# A helical minibinder against an Aquimarina DUF4252 protein

The target is a DUF4252 domain-containing protein from Aquimarina. Its site comprises a helical stretch, the strand and loop preceding it, and parts of a largely hydrophobic N-terminal segment.

Target sequence: MKNIFTILLFLTTLSFYGQDSNRIGFLNLVGNHIQVPRGCEAQSEYELQACDGTSIKWEYYSDDMLSAVFDQIISAFEESNGAKTEVTFTSFGSPLKGYKFKMGNSYQYFLMGKIKDQPLMINLGTPKDIAGKDDLSGILGLVFDEVS

Starting 93-residue minibinder: MEELKRAILEAIDRGDDQEVFRLVREALREIERADDPERAADELFTALIERAEEREPDELSRLLAIQYATAMYRFGTPESALRILERNAAKNA

The predicted pose of the binder on its target:
């Protein structure tokens, strides 16, 4: 099913060497440490897959690279999956803007912005249609402060 | 690396896109340790994209091209990475 395929994070850094030799206890979002929820296993400090149905990953870029990658990802998903919806999240006080795509029974979010002057993109797949702060539970509430 | 590349190509042929990206992540770990990571990444992604485009121009080939650009940003130059993204955008215009 294409929806399952597109939920999986497809852009990755090459920082995955050796992470599986010890359990990773926290994620690292530009120096902000986020405890990995019990019963979940992080693939790196920057990626948590299939944690209660939620997969989340971020990747750091330069400004030019971020803009180019984001535009092409959105274009690809829009052509394949149709309606995109603008969303804005706040993470550790910084706004991250992007789009939501409905993917069958789940949602794919692509968000870009800067945290502490580091350009980044967050790739989020979840069964939740996140519309407000009350939808930010579990790992979502640890990463995000607000959504609109 | 040859075994992993073959497995990725077979996954492309089956349309098992989830497996493609899982194996690409493993291949990138090996590329990071290679003597010439830029060349290794370039050779791998060129072959994968060519195979995906033979099957059908679709979401997979576009996503592989984005991953190719990301690998060239890490192992090559920002200019080569942006050129890859520009070519990919032009193909899908």
């Amino acid at each position: 099913m294409k929806n399952i395929f597109t939920i999986l994070l497809f852009l990755t850094t090459l920082s995955f060497y050796g992470q599986d030799s010890n359990r990773i206890g926290f994620l690292n979002l530009v120096g902000n440490h986020i405890q990995v929820p019990r019963g979940c296993e992080a693939q790196s400090e920057y990626e948590l897959q299939a944690c209660d149905g939620t997969s989340i990953k971020w990747e750091y870029y330069s400004d030019d690279m971020l803009s180019a990658v984001f535009d092409q990802i959105i274009s690809a998903f829009e052509e394949s999956n149709g309606a995109k919806t603008e969303v804005t999240f706040t993470s550790f006080g910084s706004p991250l803007k992007g789009y939501k795509f409905k993917m069958g029974n789940s949602y794919q979010y692509f968000l870009m912005g800067k945290i502490k002057d580091q350009p980044l993109m967050i790739n989020l797949g979840t069964p939740k249609d996140i519309a407000g702060k009350d939808d930010l539970s579990g790992i979502l509430g640890l990463v995000f402060d607000e959504v609109s | 690396m040859e075994e992993l590349k073959r497995a990725i190509l077979e996954a492309i042929d089956r349309g098992d896109d989830q497996e493609v990206f899982r194996l690409v992540r493993e291949a990138l770990r090996e590329i990071e340790r290679a003597d010439d990571p830029e060349r290794a990444a370039d050779e791998l992604f060129t072959a994968l994209i060519e195979r995906a485009e033979e099957r059908e121009p679709d979401e997979l080939s576009r996503l592989l091209a984005i991953q190719y650009a990301t690998a060239m940003y890490r192992f090559g130059t920002p200019e080569s990475a942006l050129r890859i993204l520009e070519r990919n955008a032009a193909k899908n215009a």

All structures and binding outcomes here come from computation, not measurement. Initially, binder helix 2 lies against the N-terminal segment, helix 5 meets the target helix, and helix 4 touches both. Each candidate makes replacements in the incumbent, the best binder so far, and is compared with it.

## Helix 2 and the ends of the target helix

The first candidate changes arginine 29 to glutamate and glutamate 30 to aspartate. Only Arg29 has steady partners, target Phe16 and Tyr17. The pair is predicted to be neutral and is not kept. Neither new residue holds a contact, suggesting that this packing is dispensable.

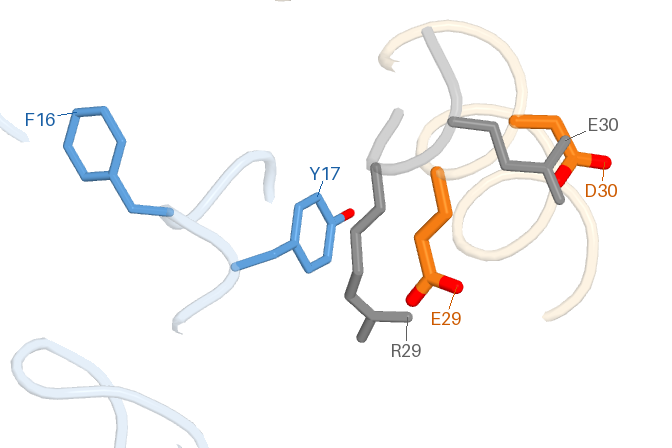
Arginine 29 to glutamate and glutamate 30 to aspartate, with old side chains gray, new ones orange, and target Phe16 and Tyr17 blue. In every panel, a dashed line is a polar contact in that particular model; the discussion ignores those that don't recur across predictions.

Proline 78 to glutamate alters a helix 5 residue with no stable target contact. This candidate scores far above the start and becomes the incumbent. Glu78 hydrogen-bonds to target Ser62 and rests against Met65, while the pose shifts and binder Thr70 gains a hydrogen bond to target Tyr61. These gains plausibly outweigh repulsion from nearby target Asp64.

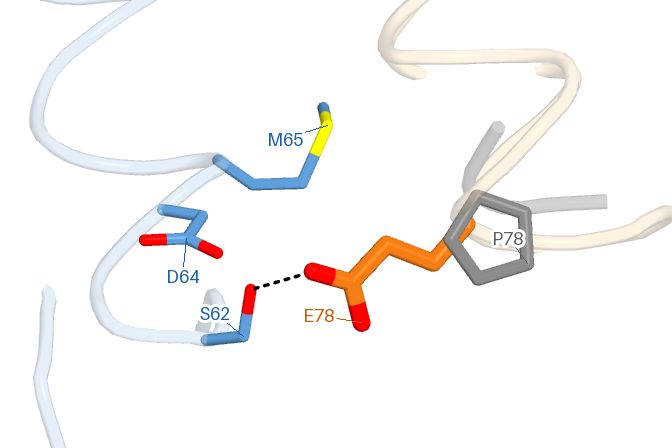
Proline 78 to glutamate, with target Ser62, Asp64 and Met65.

In helix 4, aspartate 58 to arginine accompanies glutamate 59 to phenylalanine. Asp58 lacks a steady partner, and Glu59 grazes target Ser80. The pair ranks better and is carried forward. Phe59 lies against target Ala76, Phe77 and Ser80, whereas Arg58 makes no lasting contact. Burial of the ring is a likely explanation, although neither replacement is tested alone.

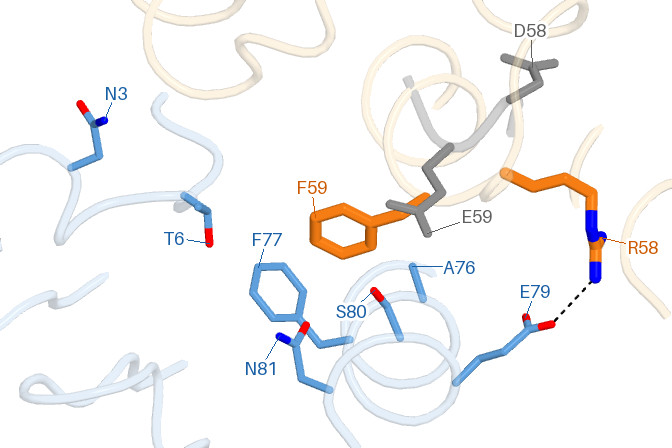
Aspartate 58 to arginine and glutamate 59 to phenylalanine, with target Ala76, Phe77, Glu79 and Ser80.

## Around target Met65

Phenylalanine 21 to tyrosine is paired with alanine 81 to isoleucine. In the incumbent, Phe21 has no steady target contact and Ala81 touches target Met65. The candidate ranks far worse, and no reliable pose emerges. Isoleucine may crowd the interface, or the added hydroxyl may disturb the binder itself.

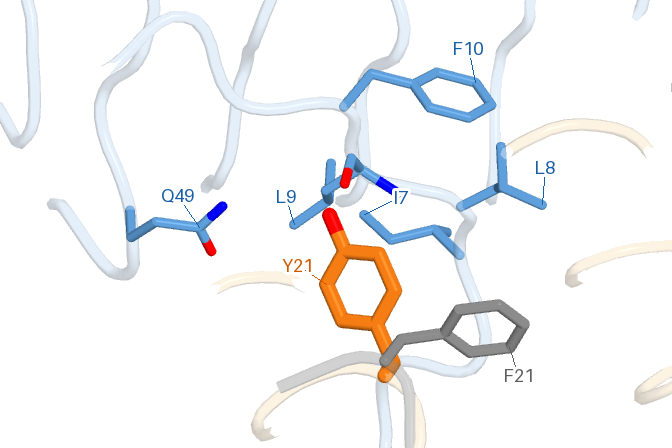
Phenylalanine 21 to tyrosine, overlaid on the earlier pose, with target Leu8, Phe10 and Gln49.

Another candidate combines phenylalanine 21 to methionine with leucine 82 to glutamate, where Leu82 lies against target Asp64 and Met65. It is expected to reduce affinity sharply and cannot be placed with confidence. A carboxylate beside Asp64 could be repelled, but this candidate and the previous one both lose Phe21, so a shared cause remains possible.

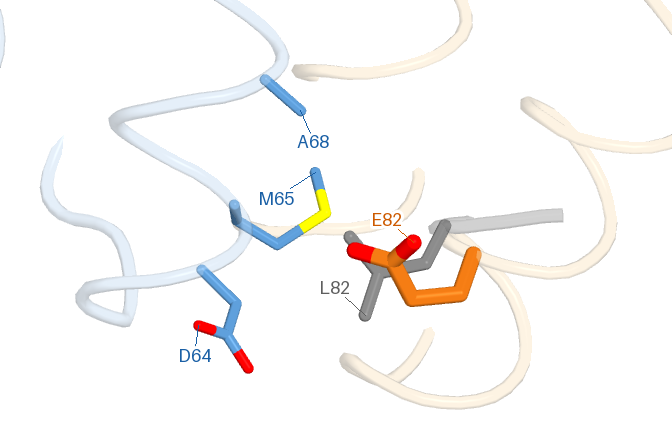
Leucine 82 to glutamate, overlaid on the earlier pose, with target Asp64, Met65 and Ala68.

## The target's N-terminal segment and Phe77

Arginine 29 to serine comes with arginine 33 to aspartate. Arg29 now brushes target Thr13, and Arg33 has no regular partner. The candidate scores level with the incumbent, which stays. Ser29 settles against Thr13, apparently adding little.

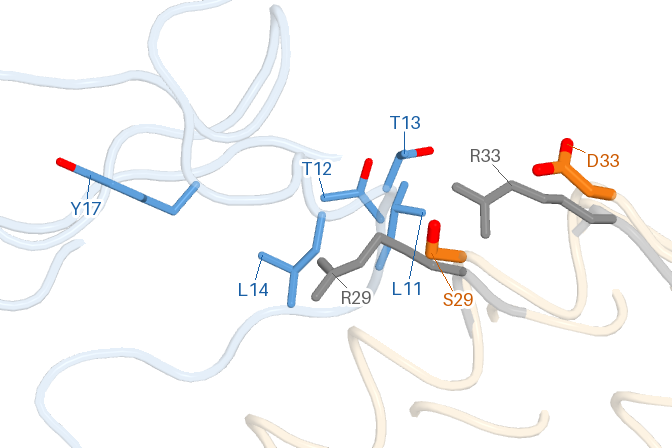
Arginine 29 to serine and arginine 33 to aspartate, with target Thr13, Leu14 and Tyr17.

Glutamate 32 to aspartate and leucine 63 to phenylalanine alter, respectively, a marginal contact with target Leu14 and packing against target Phe77. Predicted affinity is essentially unchanged, and neither is kept. The pose shifts, Asp32 holds no contact, Phe63 only skims target Ile73, and binder Arg74 approaches the like-charged target Lys57. The ring seems to be accommodated without benefit.

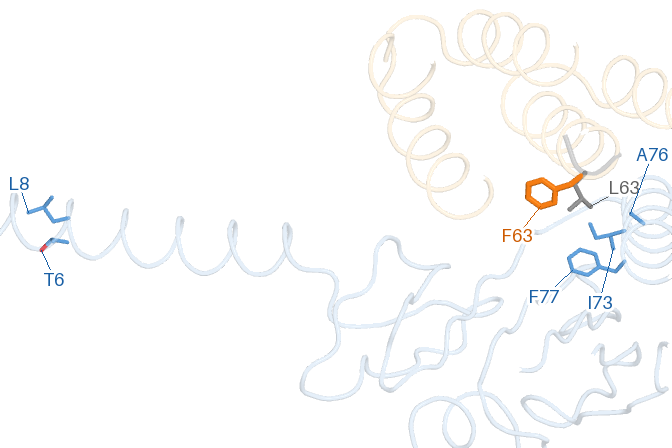
Leucine 63 to phenylalanine, with target Ile73, Ala76 and Phe77.

## Along the target helix

Isoleucine 66 to leucine is combined with a reversion, glutamate 78 to proline. Ile66 contacts target Val69, Gln72 and Ile73, while Glu78 engages target Ser62 and Met65. The result scores below the incumbent. Pro78 loses those partners, Leu66 misses Val69, and target Gln72 loses its packing with binder Leu85 and hydrogen bond with binder Asn88. The reversion probably contributes, given its earlier effect in the opposite direction.

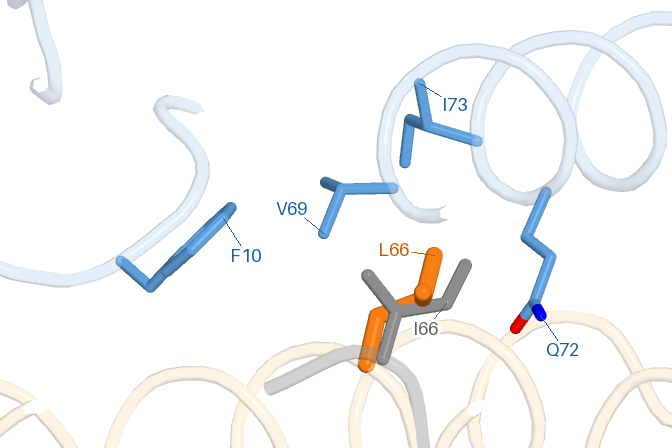
Isoleucine 66 to leucine, with target Val69, Gln72 and Ile73.

Leucine 85 to asparagine and alanine 89 to asparagine both fall in helix 5. Leu85 spans target Met65, Ala68, Val69 and Gln72, and Ala89 just reaches Gln72. The pair is predicted to be strongly deleterious, with no dependable pose. A short polar amide probably cannot replace leucine on this largely nonpolar surface, though Asn89 may also contribute.

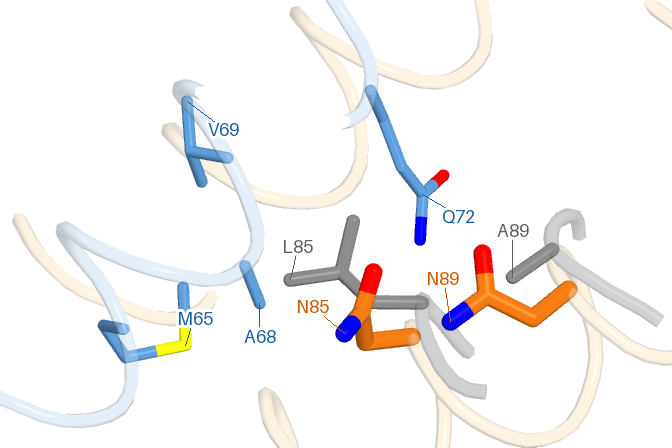
Leucine 85 and alanine 89 to asparagine, overlaid on the earlier pose, with target Met65, Ala68, Val69 and Gln72.

Isoleucine 66 to leucine returns alongside glutamine 67 to leucine. Ile66 sits on the middle of the target helix, and Gln67 lightly touches target Leu9. This candidate scores far below the incumbent, and its placement is uncertain. Leu66 allowed a pose earlier, which suggests a cost from Leu67 or the combination, but contacts do not explain it.

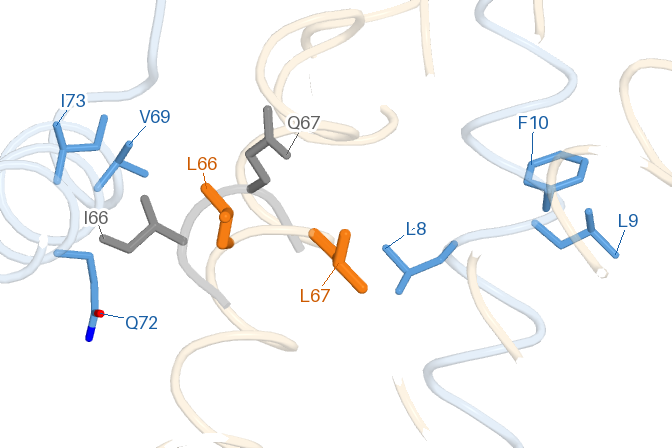
Isoleucine 66 and glutamine 67 to leucine, with target Leu9, Val69, Gln72 and Ile73.

Arginine 62 to alanine is tested with glutamate 78 to isoleucine. Arg62 hydrogen-bonds to target Ser75, covers Ala76 and forms a salt bridge with Glu79; Glu78 bonds to target Ser62. The candidate is a poorer predicted binder. Ala62 scarcely reaches Ala76, and Ile78 retains only target Met65, so lost polar interactions at either position may be responsible.

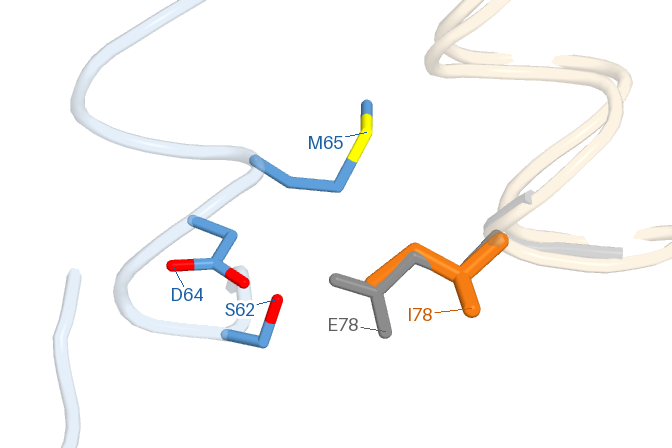
Glutamate 78 to isoleucine, with target Ser62, Asp64 and Met65.

Proline 57 to glutamine changes a loop residue without steady target contacts, while leucine 63 to isoleucine changes one resting on target Phe77. The pair is expected to enhance affinity and gives the new incumbent. Gln57 finds no partner, Ile63 keeps Phe77, and binder Arg58 now lies against target Glu79. A freer loop or altered side-chain branching may seat helix 4 more favorably.

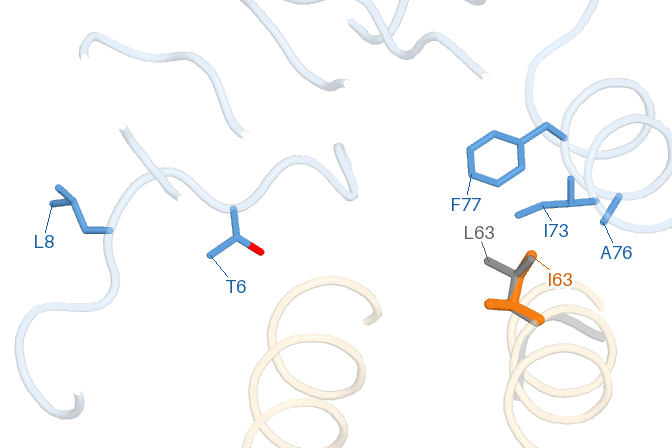
Leucine 63 to isoleucine, with target Ile73, Ala76 and Phe77.

## The target's strand and neighboring loops

Arginine 25 to glycine is joined by arginine 87 to glutamate. Arg25 forms a salt bridge with target Glu47, whereas Arg87 has no persistent contact. The candidate ranks about the same and is set aside. The bridge disappears and binder Leu85 gains contact with target Val69, so the bridge appears either minor or compensated.

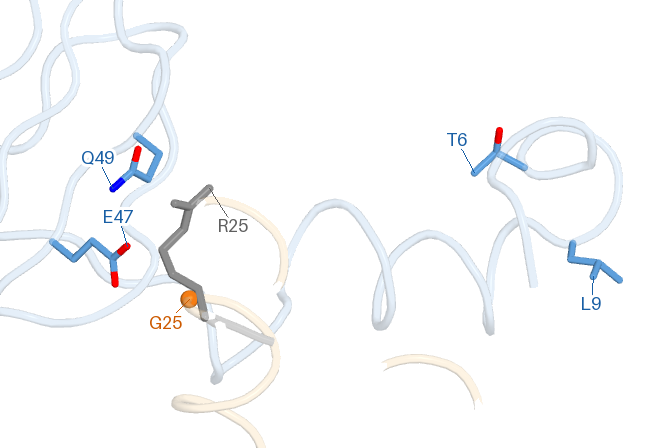
Arginine 25 to glycine, with target Glu47 and Gln49.

Arginine 25 to asparagine alters the same bridging residue, now with tyrosine 73 to valine. Tyr73 contacts target Tyr61 and Met65 and hydrogen-bonds to the Ser62 backbone. This pair ranks worse. Asn25 bonds to the backbone of target Phe10, Val73 keeps only Met65, and target Val69 trades binder Ile66 for Leu85. Since losing Arg25 was tolerated before, the missing tyrosine is the likelier cause.

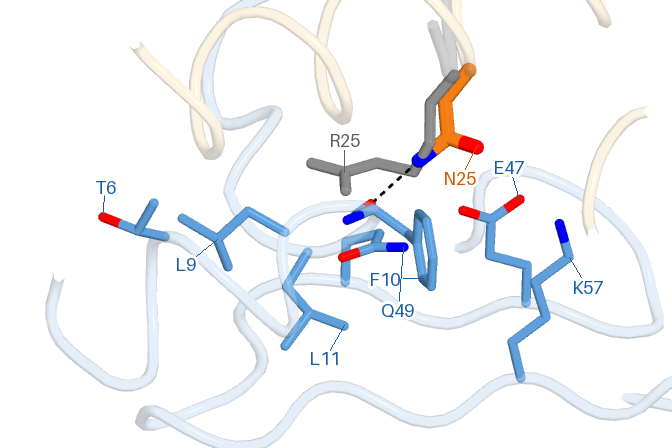
Arginine 25 to asparagine, with target Phe10, Glu47 and Gln49.

Arginine 25 to glycine recurs with threonine 70 to aspartate. Thr70 touches target Glu59 and Tyr61, hydrogen-bonding to the latter. The combination is predicted to be neutral, leaving the incumbent in place. In a shifted pose without the Glu47 bridge, Asp70 preserves the Tyr61 bond, which may make the neighboring charge of target Glu59 tolerable.

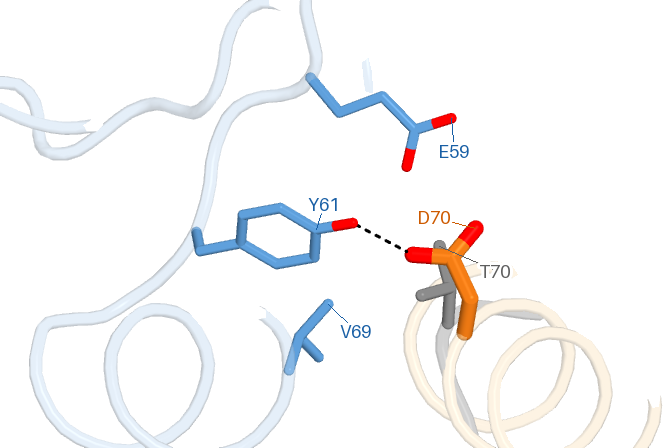
Threonine 70 to aspartate, with target Glu59, Tyr61 and Val69.

## Both ends of the target helix

Phenylalanine 59 to aspartate and arginine 62 to asparagine affect residues that together cover target Ser75, Ala76, Phe77, Glu79 and Ser80. The candidate is a much poorer predicted binder. Asp59 hydrogen-bonds to Ser80 but sits near the like-charged Glu79, and Asn62 hardly meets Ala76. The pose shifts, and binder Arg25 and Arg58 also lose their salt bridges. Lost packing and charge complementarity probably both matter.

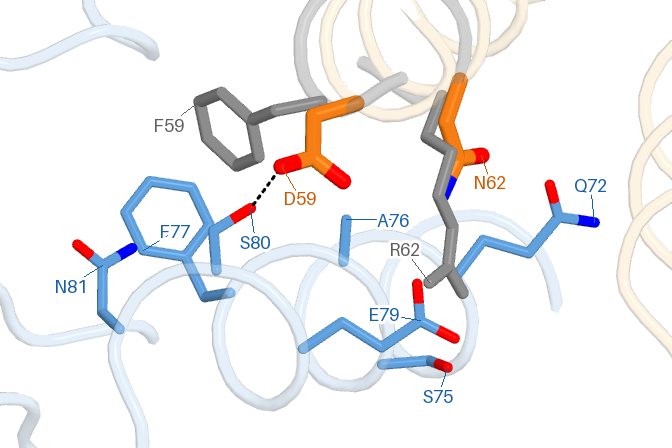
Phenylalanine 59 to aspartate and arginine 62 to asparagine, with target Ala76, Phe77, Glu79 and Ser80.

Aspartate 16 to lysine accompanies leucine 85 to arginine. Asp16 grazes target Lys2, while Leu85 rests on target Met65, Ala68 and Gln72. The pair ranks far worse. Lys16 has no steady partner; Arg85 retains Met65 and Ala68 and bonds to the backbone of target Asp64, but binder Ile66, Thr70 and Glu78 all lose some packing. Accommodating the long, charged arginine may loosen the surrounding interface.

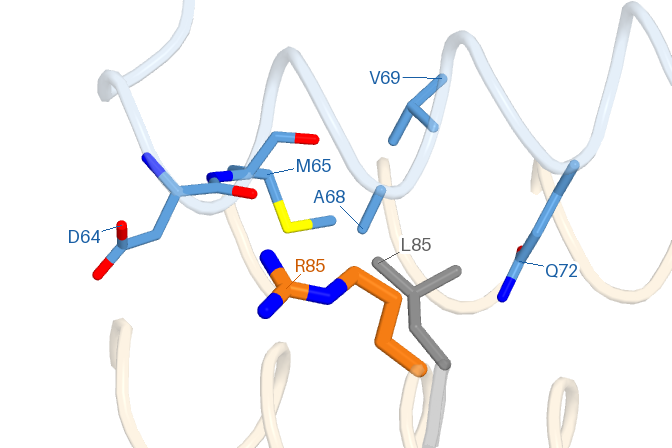
Leucine 85 to arginine, with target Asp64, Met65, Ala68 and Gln72.

## The interface as a whole

The best design carries proline 57 to glutamine, aspartate 58 to arginine, glutamate 59 to phenylalanine, leucine 63 to isoleucine and proline 78 to glutamate. It scores far above the start, with a confidently predicted interface.

Final sequence: MEELKRAILEAIDRGDDQEVFRLVREALREIERADDPERAADELFTALIERAEEREQRFLSRILAIQYATAMYRFGTEESALRILERNAAKNA

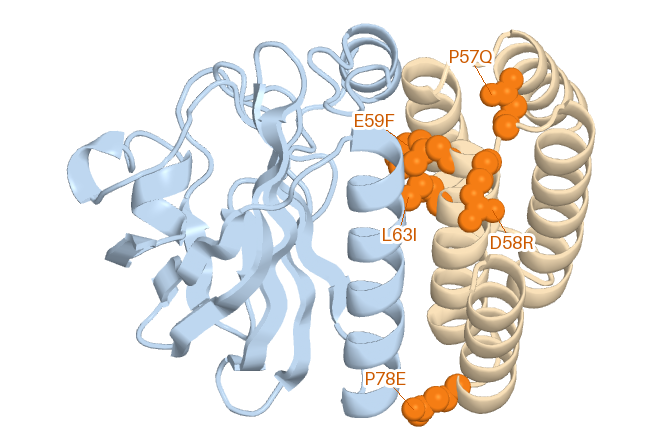
The final complex, with the target pale blue, the binder pale orange and side chains that differ from the start as orange spheres.

The predictions favor a binder whose helices 4 and 5 lay nonpolar side chains along the target helix: aromatic Phe59, aliphatic Ile63, Ile66, Leu82 and Leu85, and small Ala81. Around these, they favor binder Arg58 and Arg62 facing target Glu79, and hydrogen bonds from binder Thr70, Tyr73 and Glu78 to target Tyr61 or Ser62. Only Glu78 is supported by an isolated replacement; the rest is inferred from pairs and contacts.

Binder positions 25, 29, 30, 32 and 33 appear permissive. The changes to avoid, on these predictions, are polar or charged residues at 82 and 85, an acid at 59, shorter side chains at 62 and 73, and proline at 78. Replacing Phe21, Ile66, Gln67 or Ala81 also looks unfavorable, although their separate effects remain unresolved.